# Mutating a nanobody against a putative gamma-glutamylcyclotransferase

The target is a putative bacterial gamma-glutamylcyclotransferase: MADIFTYGSLMYTPVWNTVASGGYKKSFATLENYVRRAVINQEYPVVLPQKNSVGVKGVVYFAVNQTDIRRLDEFEGIYYIRKREPVILENMKTIHAEVYILNDIYSAIASDEEWDQSHFEKSGITIFLTNYNGFSR

The starting nanobody, numbered sequentially along its chain, is: QVQLQESGGGLVQAGGSLRLSCAVSGIIFSKFPMYWYRQAPGKQRELVAIIITETTTKYADSAKGRFTISRDNTKNTVYLQMDNLKPEDTAVYYCNAVNRFAPYWGQGTQVTVSS

Here is the predicted structure of the unmutated complex.
Amino acid sequence: MADIFTYGSLMYTPVWNTVASGGYKKSFATLENYVRRAVINQEYPVVLPQKNSVGVKGVVYFAVNQTDIRRLDEFEGIYYIRKREPVILENMKTIHAEVYILNDIYSAIASDEEWDQSHFEKSGITIFLTNYNGFSR
Amino acid sequence: QVQLQESGGGLVQAGGSLRLSCAVSGIIFSKFPMYWYRQAPGKQRELVAIIITETTTKYADSAKGRFTISRDNTKNTVYLQMDNLKPEDTAVYYCNAVNRFAPYWGQGTQVTVSS
């Protein structure tokens, strides 16, 4: 089992439910010392290390079981590595959650632009789900 | 089925030039960063150049100023222009396309630079 911090498409229930089958408590959290960037020509983001950044706001899913972690790993694919990082909960408590971080081998896919989360909420989710052939539950 | 086919390798004297091509099928080519790698005998495969968009490129230090990566999205082809070749550039050159779930590799093309 592990706590999983999400900062992109997996924050949204329609996307999460295509991957995971378990029910999990969740909370808002902040990942420090990273920045979130758009992936070139894609609707989803990556995070990259950057010291003294304002941090990345996201959602932690608590106590995710091993079966669903394997499904998340398959869904995220090779652009990402899963790494344990401190995240700060709304109550200011720090926990260690696992985060899908850009694999340095594929650093070229990251644009210099912030990921447009508002666009994703409005129309990008539909585009993402239409174009995605990810893991089926 | 995704296929990558390199061509344009061969034997060239030091100081000469070669242009490698890689024809790509089975993907929406314009959406993919394309990579050139090389592997000399007894050495690990190393990155040479990356092309993200028609105007956004990155180069390994060994390639800067001598090699130029480019792409033609209408022909689904990526190129590596190699100028001022040196014997240490002798290697098998591979093109590589990567989607979120898998890398795809060509079979490679041999470049041999004689002194």

Every structure and binding effect here is a computer prediction rather than a measurement.

## P to I at position 33

Set against the starting design, this CDR1 mutation has a large advantage in predicted binding. The binder's P33 has no consistent contact with the target, whereas I33 grazes target Y79 and I109. Binder V98 loses its packing against target I78. A greasy side chain suits those neighbours, but such light contact hardly explains the gain, so freeing the backbone from proline's ring may also help. This candidate becomes the baseline.

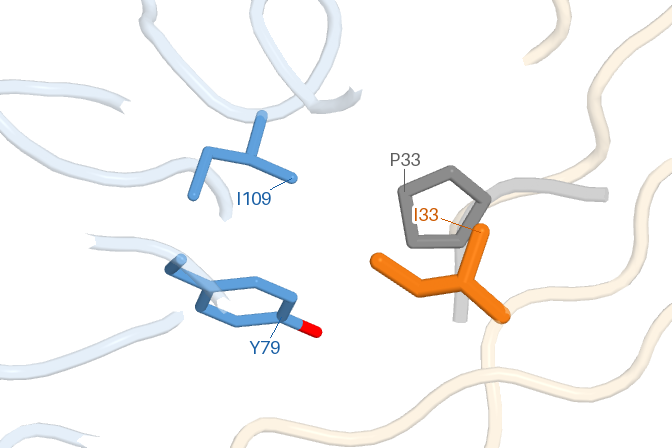
P to I at position 33 near target Y79 and I109, with the old side chain gray, the new one orange and target residues blue. These views use one predicted model apiece and draw its polar contacts as dashes; a bond that most other predictions lack is treated as absent in the text.

## I to W at position 52

In this model, the mutation leaves the binder no better or worse at binding. In CDR2, tryptophan rests against target I40 and A108, just as isoleucine does. Elsewhere, binder V98 picks up target Y79 while binder K58 loses its packing against target A108. The site seems to have room for a big ring without rewarding bulk alone. The baseline keeps I52.

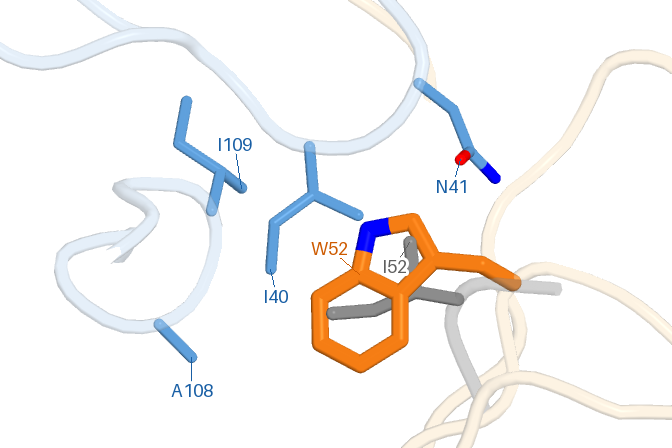
I to W at position 52, with target I40, N41, A108 and I109.

## F to W at position 101 and P to L at position 103

These CDR3 mutations make a stronger predicted binder. The binder's F101 lies against target G77, Y132 and S136. W101 keeps Y132, trades the others for F135, and hydrogen bonds to the backbone of target E74 and F75. Unlike phenylalanine, tryptophan offers a ring NH as well as an aromatic face. Meanwhile, binder P103 only brushes target I78 and Y106, while L103 settles against I78. Either mutation could account for the gain, and both enter the baseline.

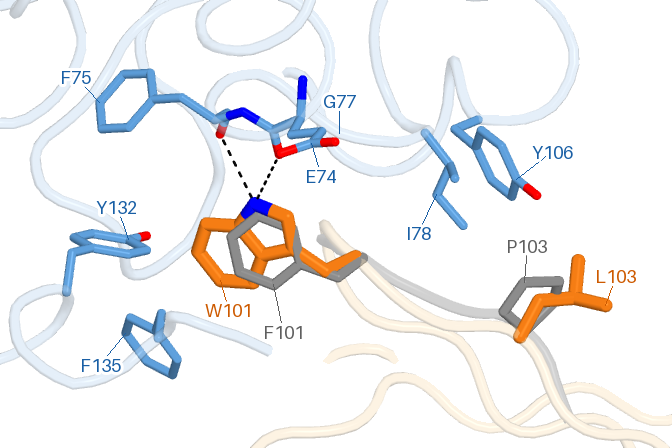
F to W at position 101 and P to L at position 103, with target E74, F75, G77, I78, Y106, Y132 and F135.

## Y to L at position 35

Predicted binding by this candidate resembles that of the baseline. Both side chains at this CDR1 position only skim target Y106, so the tyrosine ring appears dispensable. Binder I33 gains packing with target Y106, binder I52 with target I109, and binder K58 hydrogen bonds to target S107, all without a net benefit. The baseline stays.

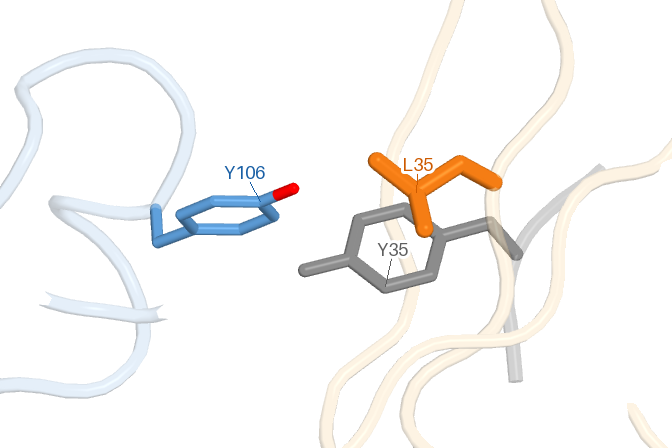
Y to L at position 35, beside target Y106.

## R to P at position 100 and L to G at position 103

Between this pair and the baseline, predicted binding heavily favors the baseline. The binder's R100 lies against target Y44, E76 and Y79, forms a salt bridge with E76, and hydrogen bonds to the backbone of F75 and E76. Its own backbone pairs with that of target I78. Proline cannot supply the charge or reach, and glycine has no side chain to replace L103 against I78. The candidate has no reliable docked position. Losing arginine is the likelier cause, though the pair cannot be separated, and both are dropped.

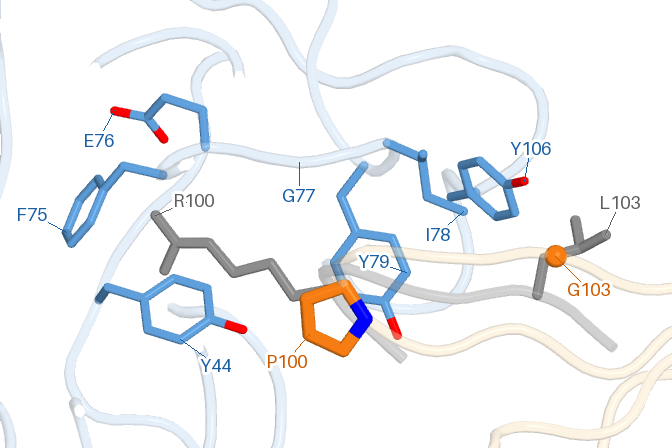
R to P at position 100 and L to G at position 103, with target Y44, F75, E76, G77, I78, Y79 and Y106.

## I to F at position 50, T to N at position 53 and R to S at position 100

Together, these appear to leave the modelled binder far worse at binding, and its placement becomes uncertain. In the baseline's CDR2, I50 just reaches target A108, and T53 grazes target I40 and N41. R100 has much more to lose, since serine is too short and lacks the charge to take over its bond with target E76. That suggests a cause without clearing the other mutations. None is kept.

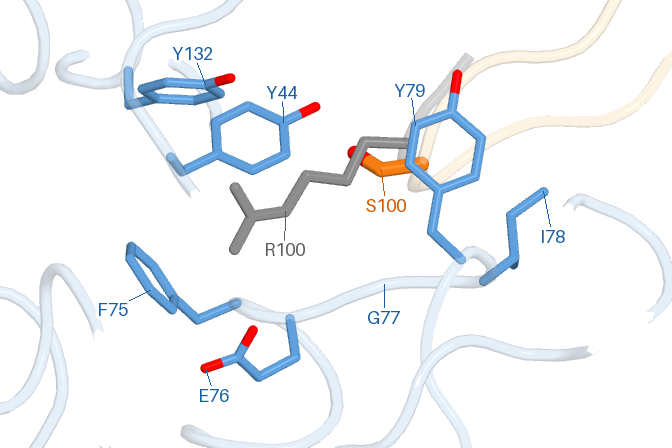
R to S at position 100, overlaid on the earlier design's pose, with target Y44, F75, E76, G77, I78, Y79 and Y132.

## N to I at position 99

This mutation yields a much weaker predicted binder. N99 in CDR3 lightly touches target I78 and Y79. Isoleucine keeps those touches and adds target F135, which binder K31 now also leans on. The contacts do not explain the loss. One possibility is that a branched, nonpolar residue disturbs the loop that presents binder R100 and W101. N99 remains.

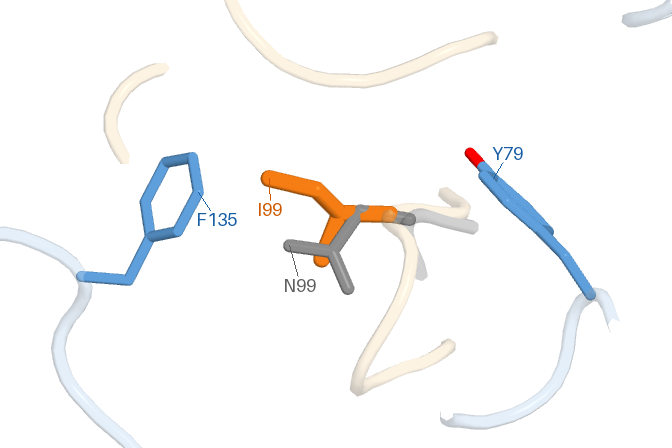
N to I at position 99, with target Y79 and F135.

## Y to M at position 35

Computed binding by this candidate trails the baseline by a wide margin. Methionine makes fuller contact with target Y106 than tyrosine does, and binder V98 regains target I78, so the contacts offer no explanation. Since leucine is tolerated here, the difference may involve shape or flexibility rather than the missing ring. The mutation is discarded.

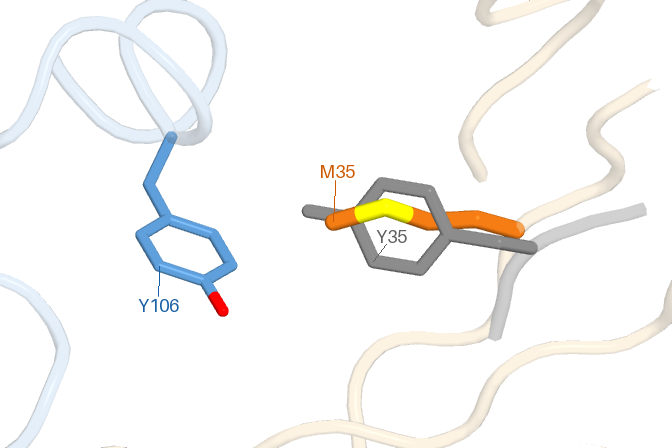
Y to M at position 35, beside target Y106.

## I to V at position 33 and Y to T at position 35

The predicted advantage in this comparison goes to the baseline. Binder V33 keeps isoleucine's light touch on target Y79 and I109, but T35 no longer holds contact with target Y106. Binder I52, K58 and V98 gain contacts with target I109, S107 and I78, respectively. Shrinking both CDR1 side chains may leave this patch underfilled despite those additions. Neither mutation carries forward.

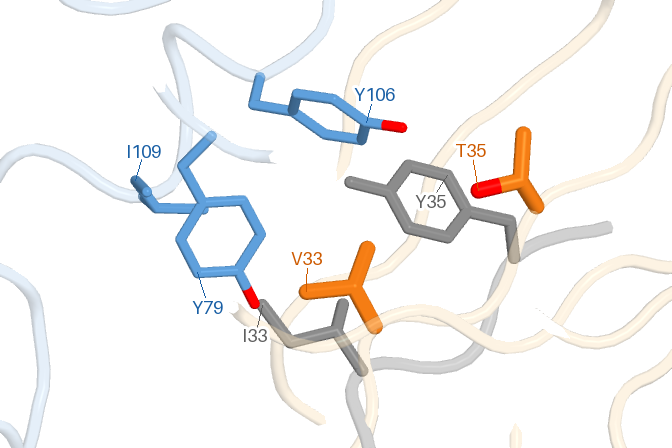
I to V at position 33 and Y to T at position 35, with target Y79, Y106 and I109.

## Y to L at position 35 and T to N at position 53

In the model, this pair leaves binding about where it was. Binder L35 brushes target I105 as well as Y106, and N53 grazes target I40 and N41 as threonine does. Binder I33 gains packing with target Y106 and I109, and binder I52 with I109. Because L35 alone also ties, exchanging these small polar residues at position 53 seems to matter little. The baseline is unchanged.

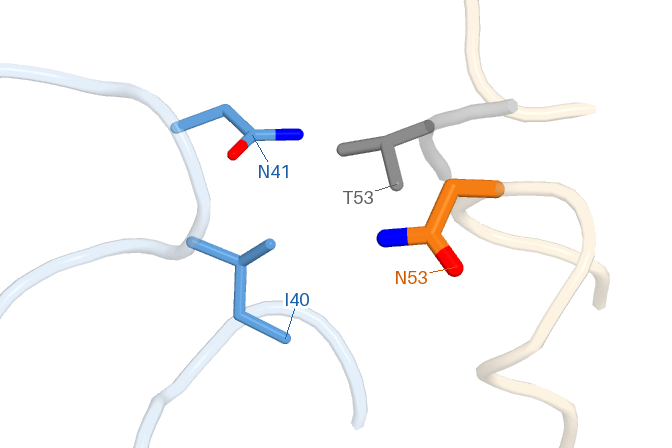
T to N at position 53, with target I40 and N41.

## R to I at position 100

This mutation leaves a far weaker predicted binder, with no dependable arrangement on the target. Here the loss of arginine is tested alone. Isoleucine could in principle lie against target Y44 and Y79, but it cannot form the salt bridge to E76 or donate side-chain hydrogen bonds. The site evidently asks for more than a hydrophobic group, and R100 stays.

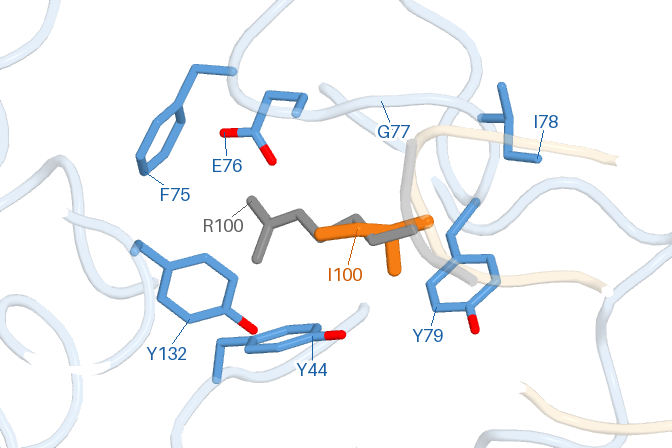
R to I at position 100, overlaid on the earlier design's pose, with target Y44, F75, E76, G77, I78, Y79 and Y132.

## V to P at position 98 and W to F at position 101

Predicted binding by this candidate falls far behind the baseline. Binder P98 retains valine's packing with target Y106 and adds a backbone hydrogen bond to target Y79. F101 sits against target F75, Y132 and F135 but lacks tryptophan's hydrogen bonds to the E74 and F75 backbone.

Contacts shift elsewhere too. Binder I33 gains target A108 and I109, and binder I50 gains A108, while binder I52 and K58 lose their packing with target I40 and A108, respectively. The missing bonds, a proline-constrained CDR3, or both may be responsible. The baseline keeps V98 and W101.

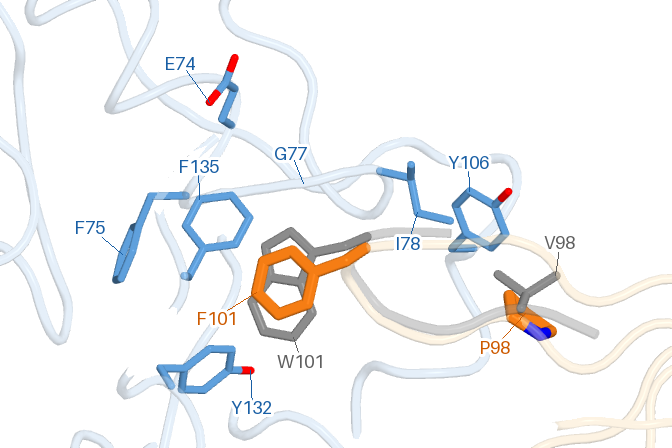
W to F at position 101 and V to P at position 98, with target E74, F75, G77, I78, Y106, Y132 and F135.

## I to G at position 33 and Y to N at position 35

Weighed against this pair, the baseline has a large predicted advantage. Neither new residue stays in contact, so the light touches on target Y79, I109 and Y106 disappear. Binder I52, K58 and V98 again pick up target I109, S107 and I78. The larger loss than with V33 and T35 is consistent with a need for nonpolar bulk here, though glycine may also loosen the backbone. Both mutations are set aside.

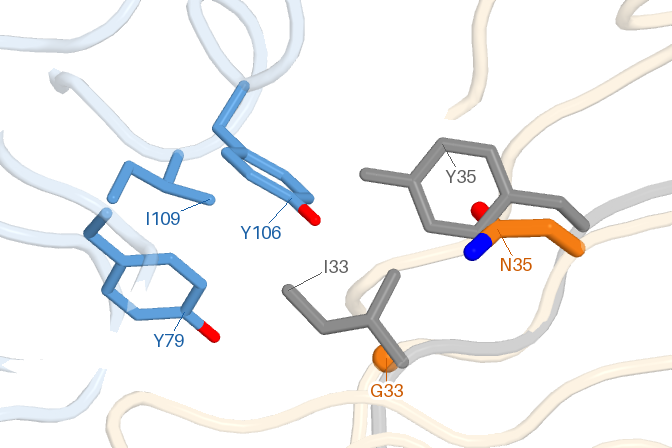
I to G at position 33 and Y to N at position 35, with target Y79, Y106 and I109.

## Y to L at position 35, I to F at position 52 and L to S at position 103

In this model, the combination appears to make the binder better at binding. F52 keeps isoleucine's contact with target I40 and exchanges A108 for I109, placing its ring against greasy side chains. Binder L35 has no lasting target contact, and S103 merely skims target I78 and Y106, giving up leucine's closer fit to I78. Binder K58 trades packing against target A108 for a hydrogen bond to the A110 backbone, and binder V98 gains target Y79.

L35 alone is neutral in the earlier background, which points toward the other mutations or their combination, but neither is isolated. All three join the baseline.

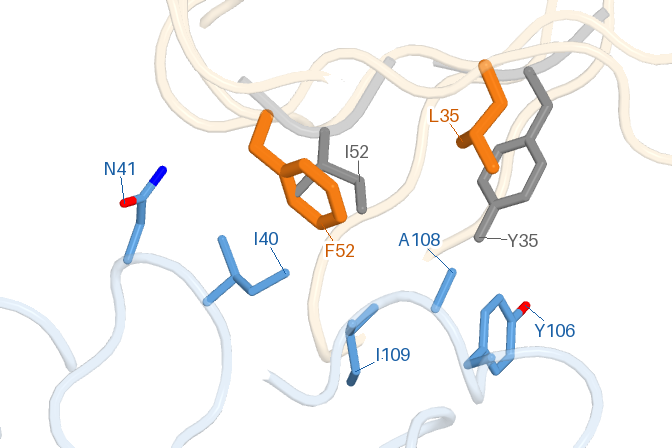
I to F at position 52 and Y to L at position 35, with target I40, N41, Y106, A108 and I109.

## F to Y at position 52, T to R at position 53 and Y to V at position 104

These mutations give a weaker predicted binder. Y52 keeps target I40 and hydrogen bonds to the target A108 backbone, but loses I109. Binder R53 brushes target Q42 in addition to threonine's N41, and binder E54 gains packing with N41. Position 104 in CDR3 has no regular target contact with either residue. Binder K58 loses its hydrogen bonds to the backbone of target A108 and A110, so the new hydroxyl may be displacing useful interactions, although any of the mutations could contribute. The baseline stands.

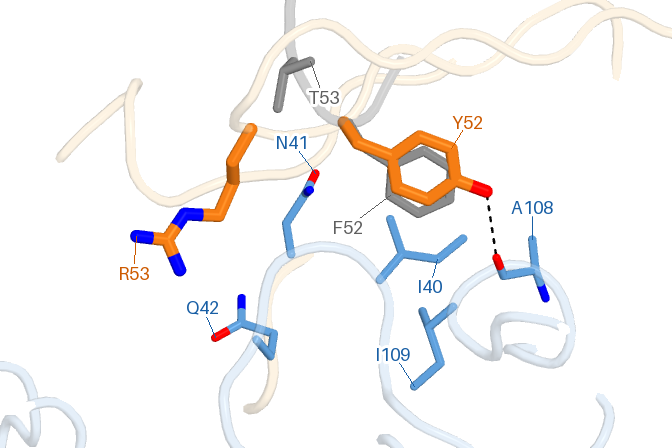
F to Y at position 52 and T to R at position 53, with target I40, N41, Q42, A108 and I109.

## F to Y at position 52 and R to L at position 100

Modelled binding by this candidate lags far behind the baseline, and it cannot be placed on the target with confidence. Leucine, like isoleucine, offers nothing to replace arginine's polar bonds around target F75 and E76. That probably dominates, although the loss of binder F52 against target I40 and I109 may add to it. Neither mutation is retained.

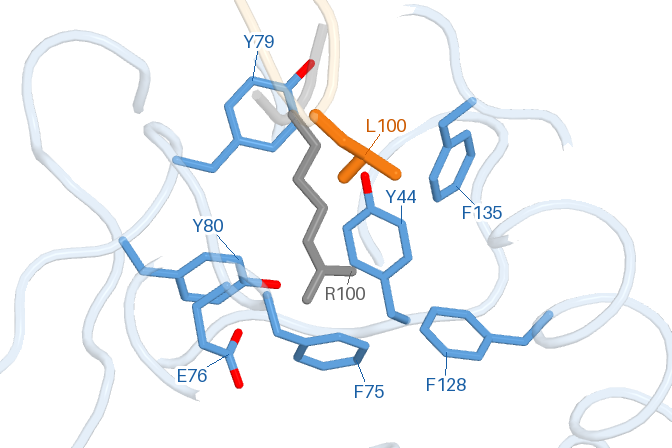
R to L at position 100, overlaid on the earlier design's pose, with target Y44, F75, E76, Y79, Y80, F128 and F135.

## K to P at position 31, F to Y at position 32 and Y to W at position 104

Predicted binding favors the baseline over this combination. None of these binder positions, in CDR1 and CDR3, holds a persistent target contact before or after, and binder R100 even gains a hydrogen bond to target Y132. With no contact to account for the decline, an indirect effect on loop shape is plausible. These mutations are left out.

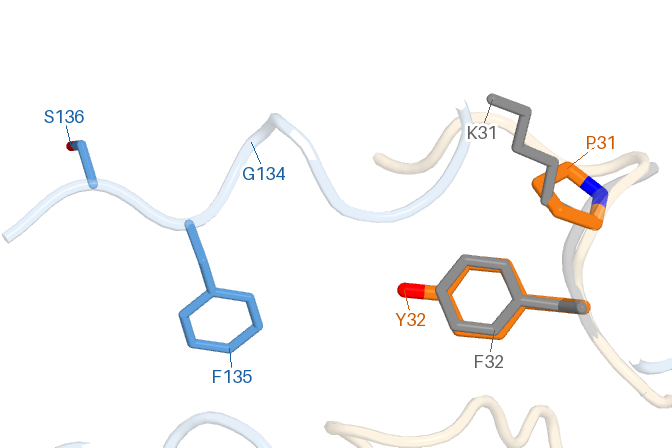
K to P at position 31 and F to Y at position 32, with target G134, F135 and S136.

## I to F at position 28

In this model, the mutation neither helps nor harms binding. Neither isoleucine nor phenylalanine maintains target contact from this CDR1 position, so the larger ring presumably has little to act on. The baseline keeps I28.

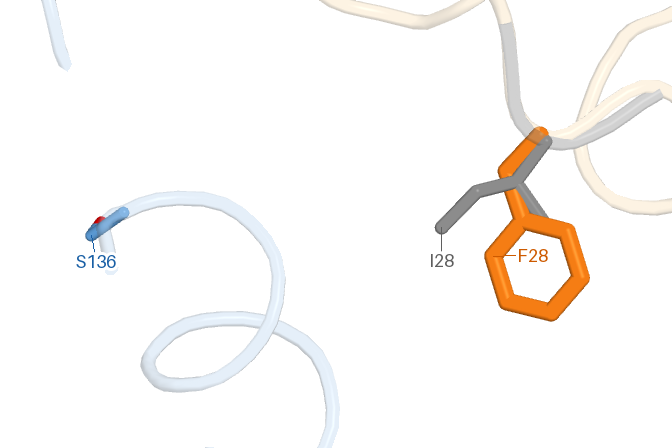
I to F at position 28, with target S136.

## The final design and what the target wants

The best design is the candidate that introduces L35, F52 and S103, with I33 and W101 carried from earlier baselines. Its predicted binding is far better than that of the start, and its interface is modelled with confidence.

Its sequence is: QVQLQESGGGLVQAGGSLRLSCAVSGIIFSKFIMLWYRQAPGKQRELVAIIFTETTTKYADSAKGRFTISRDNTKNTVYLQMDNLKPEDTAVYYCNAVNRWASYWGQGTQVTVSS

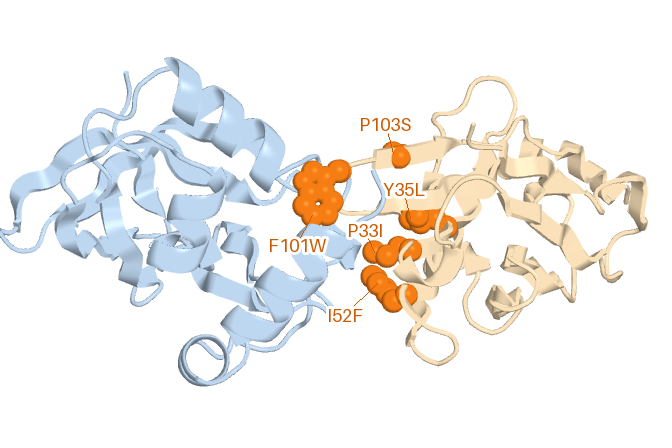
The whole final complex, with the target pale blue, the binder pale orange and side chains that differ from the start as orange spheres.

Above all, the predictions favor arginine at binder position 100. Its long side chain lies among target Y44, E76 and Y79, pairs its charge with E76, and hydrogen bonds to the nearby backbone. Every candidate lacking it loses a credible binding arrangement. Beside it, they favor tryptophan at 101, which combines hydrogen bonds to the target E74 and F75 backbone with packing against Y132, F135 and R137, although it is never tested alone. Binder V98 supplies a compact nonpolar contact with target Y79 and Y106, and N99 is preferred to isoleucine.

In CDR2, the favored arrangement puts a hydrophobic residue at 52, here phenylalanine against target I40 and I109, and lets K58 bond to the backbone of target A108 and A110. In CDR1, isoleucine at 33 gives a large predicted gain over proline despite little contact, and position 35 accepts tyrosine or leucine.

The predictions argue against replacing R100, putting isoleucine at 99 or methionine at 35, shrinking 33 and 35 together, or combining P98 with F101. They also caution against judging a mutation by its new contacts alone, since several candidates gain contacts while their predicted binding declines.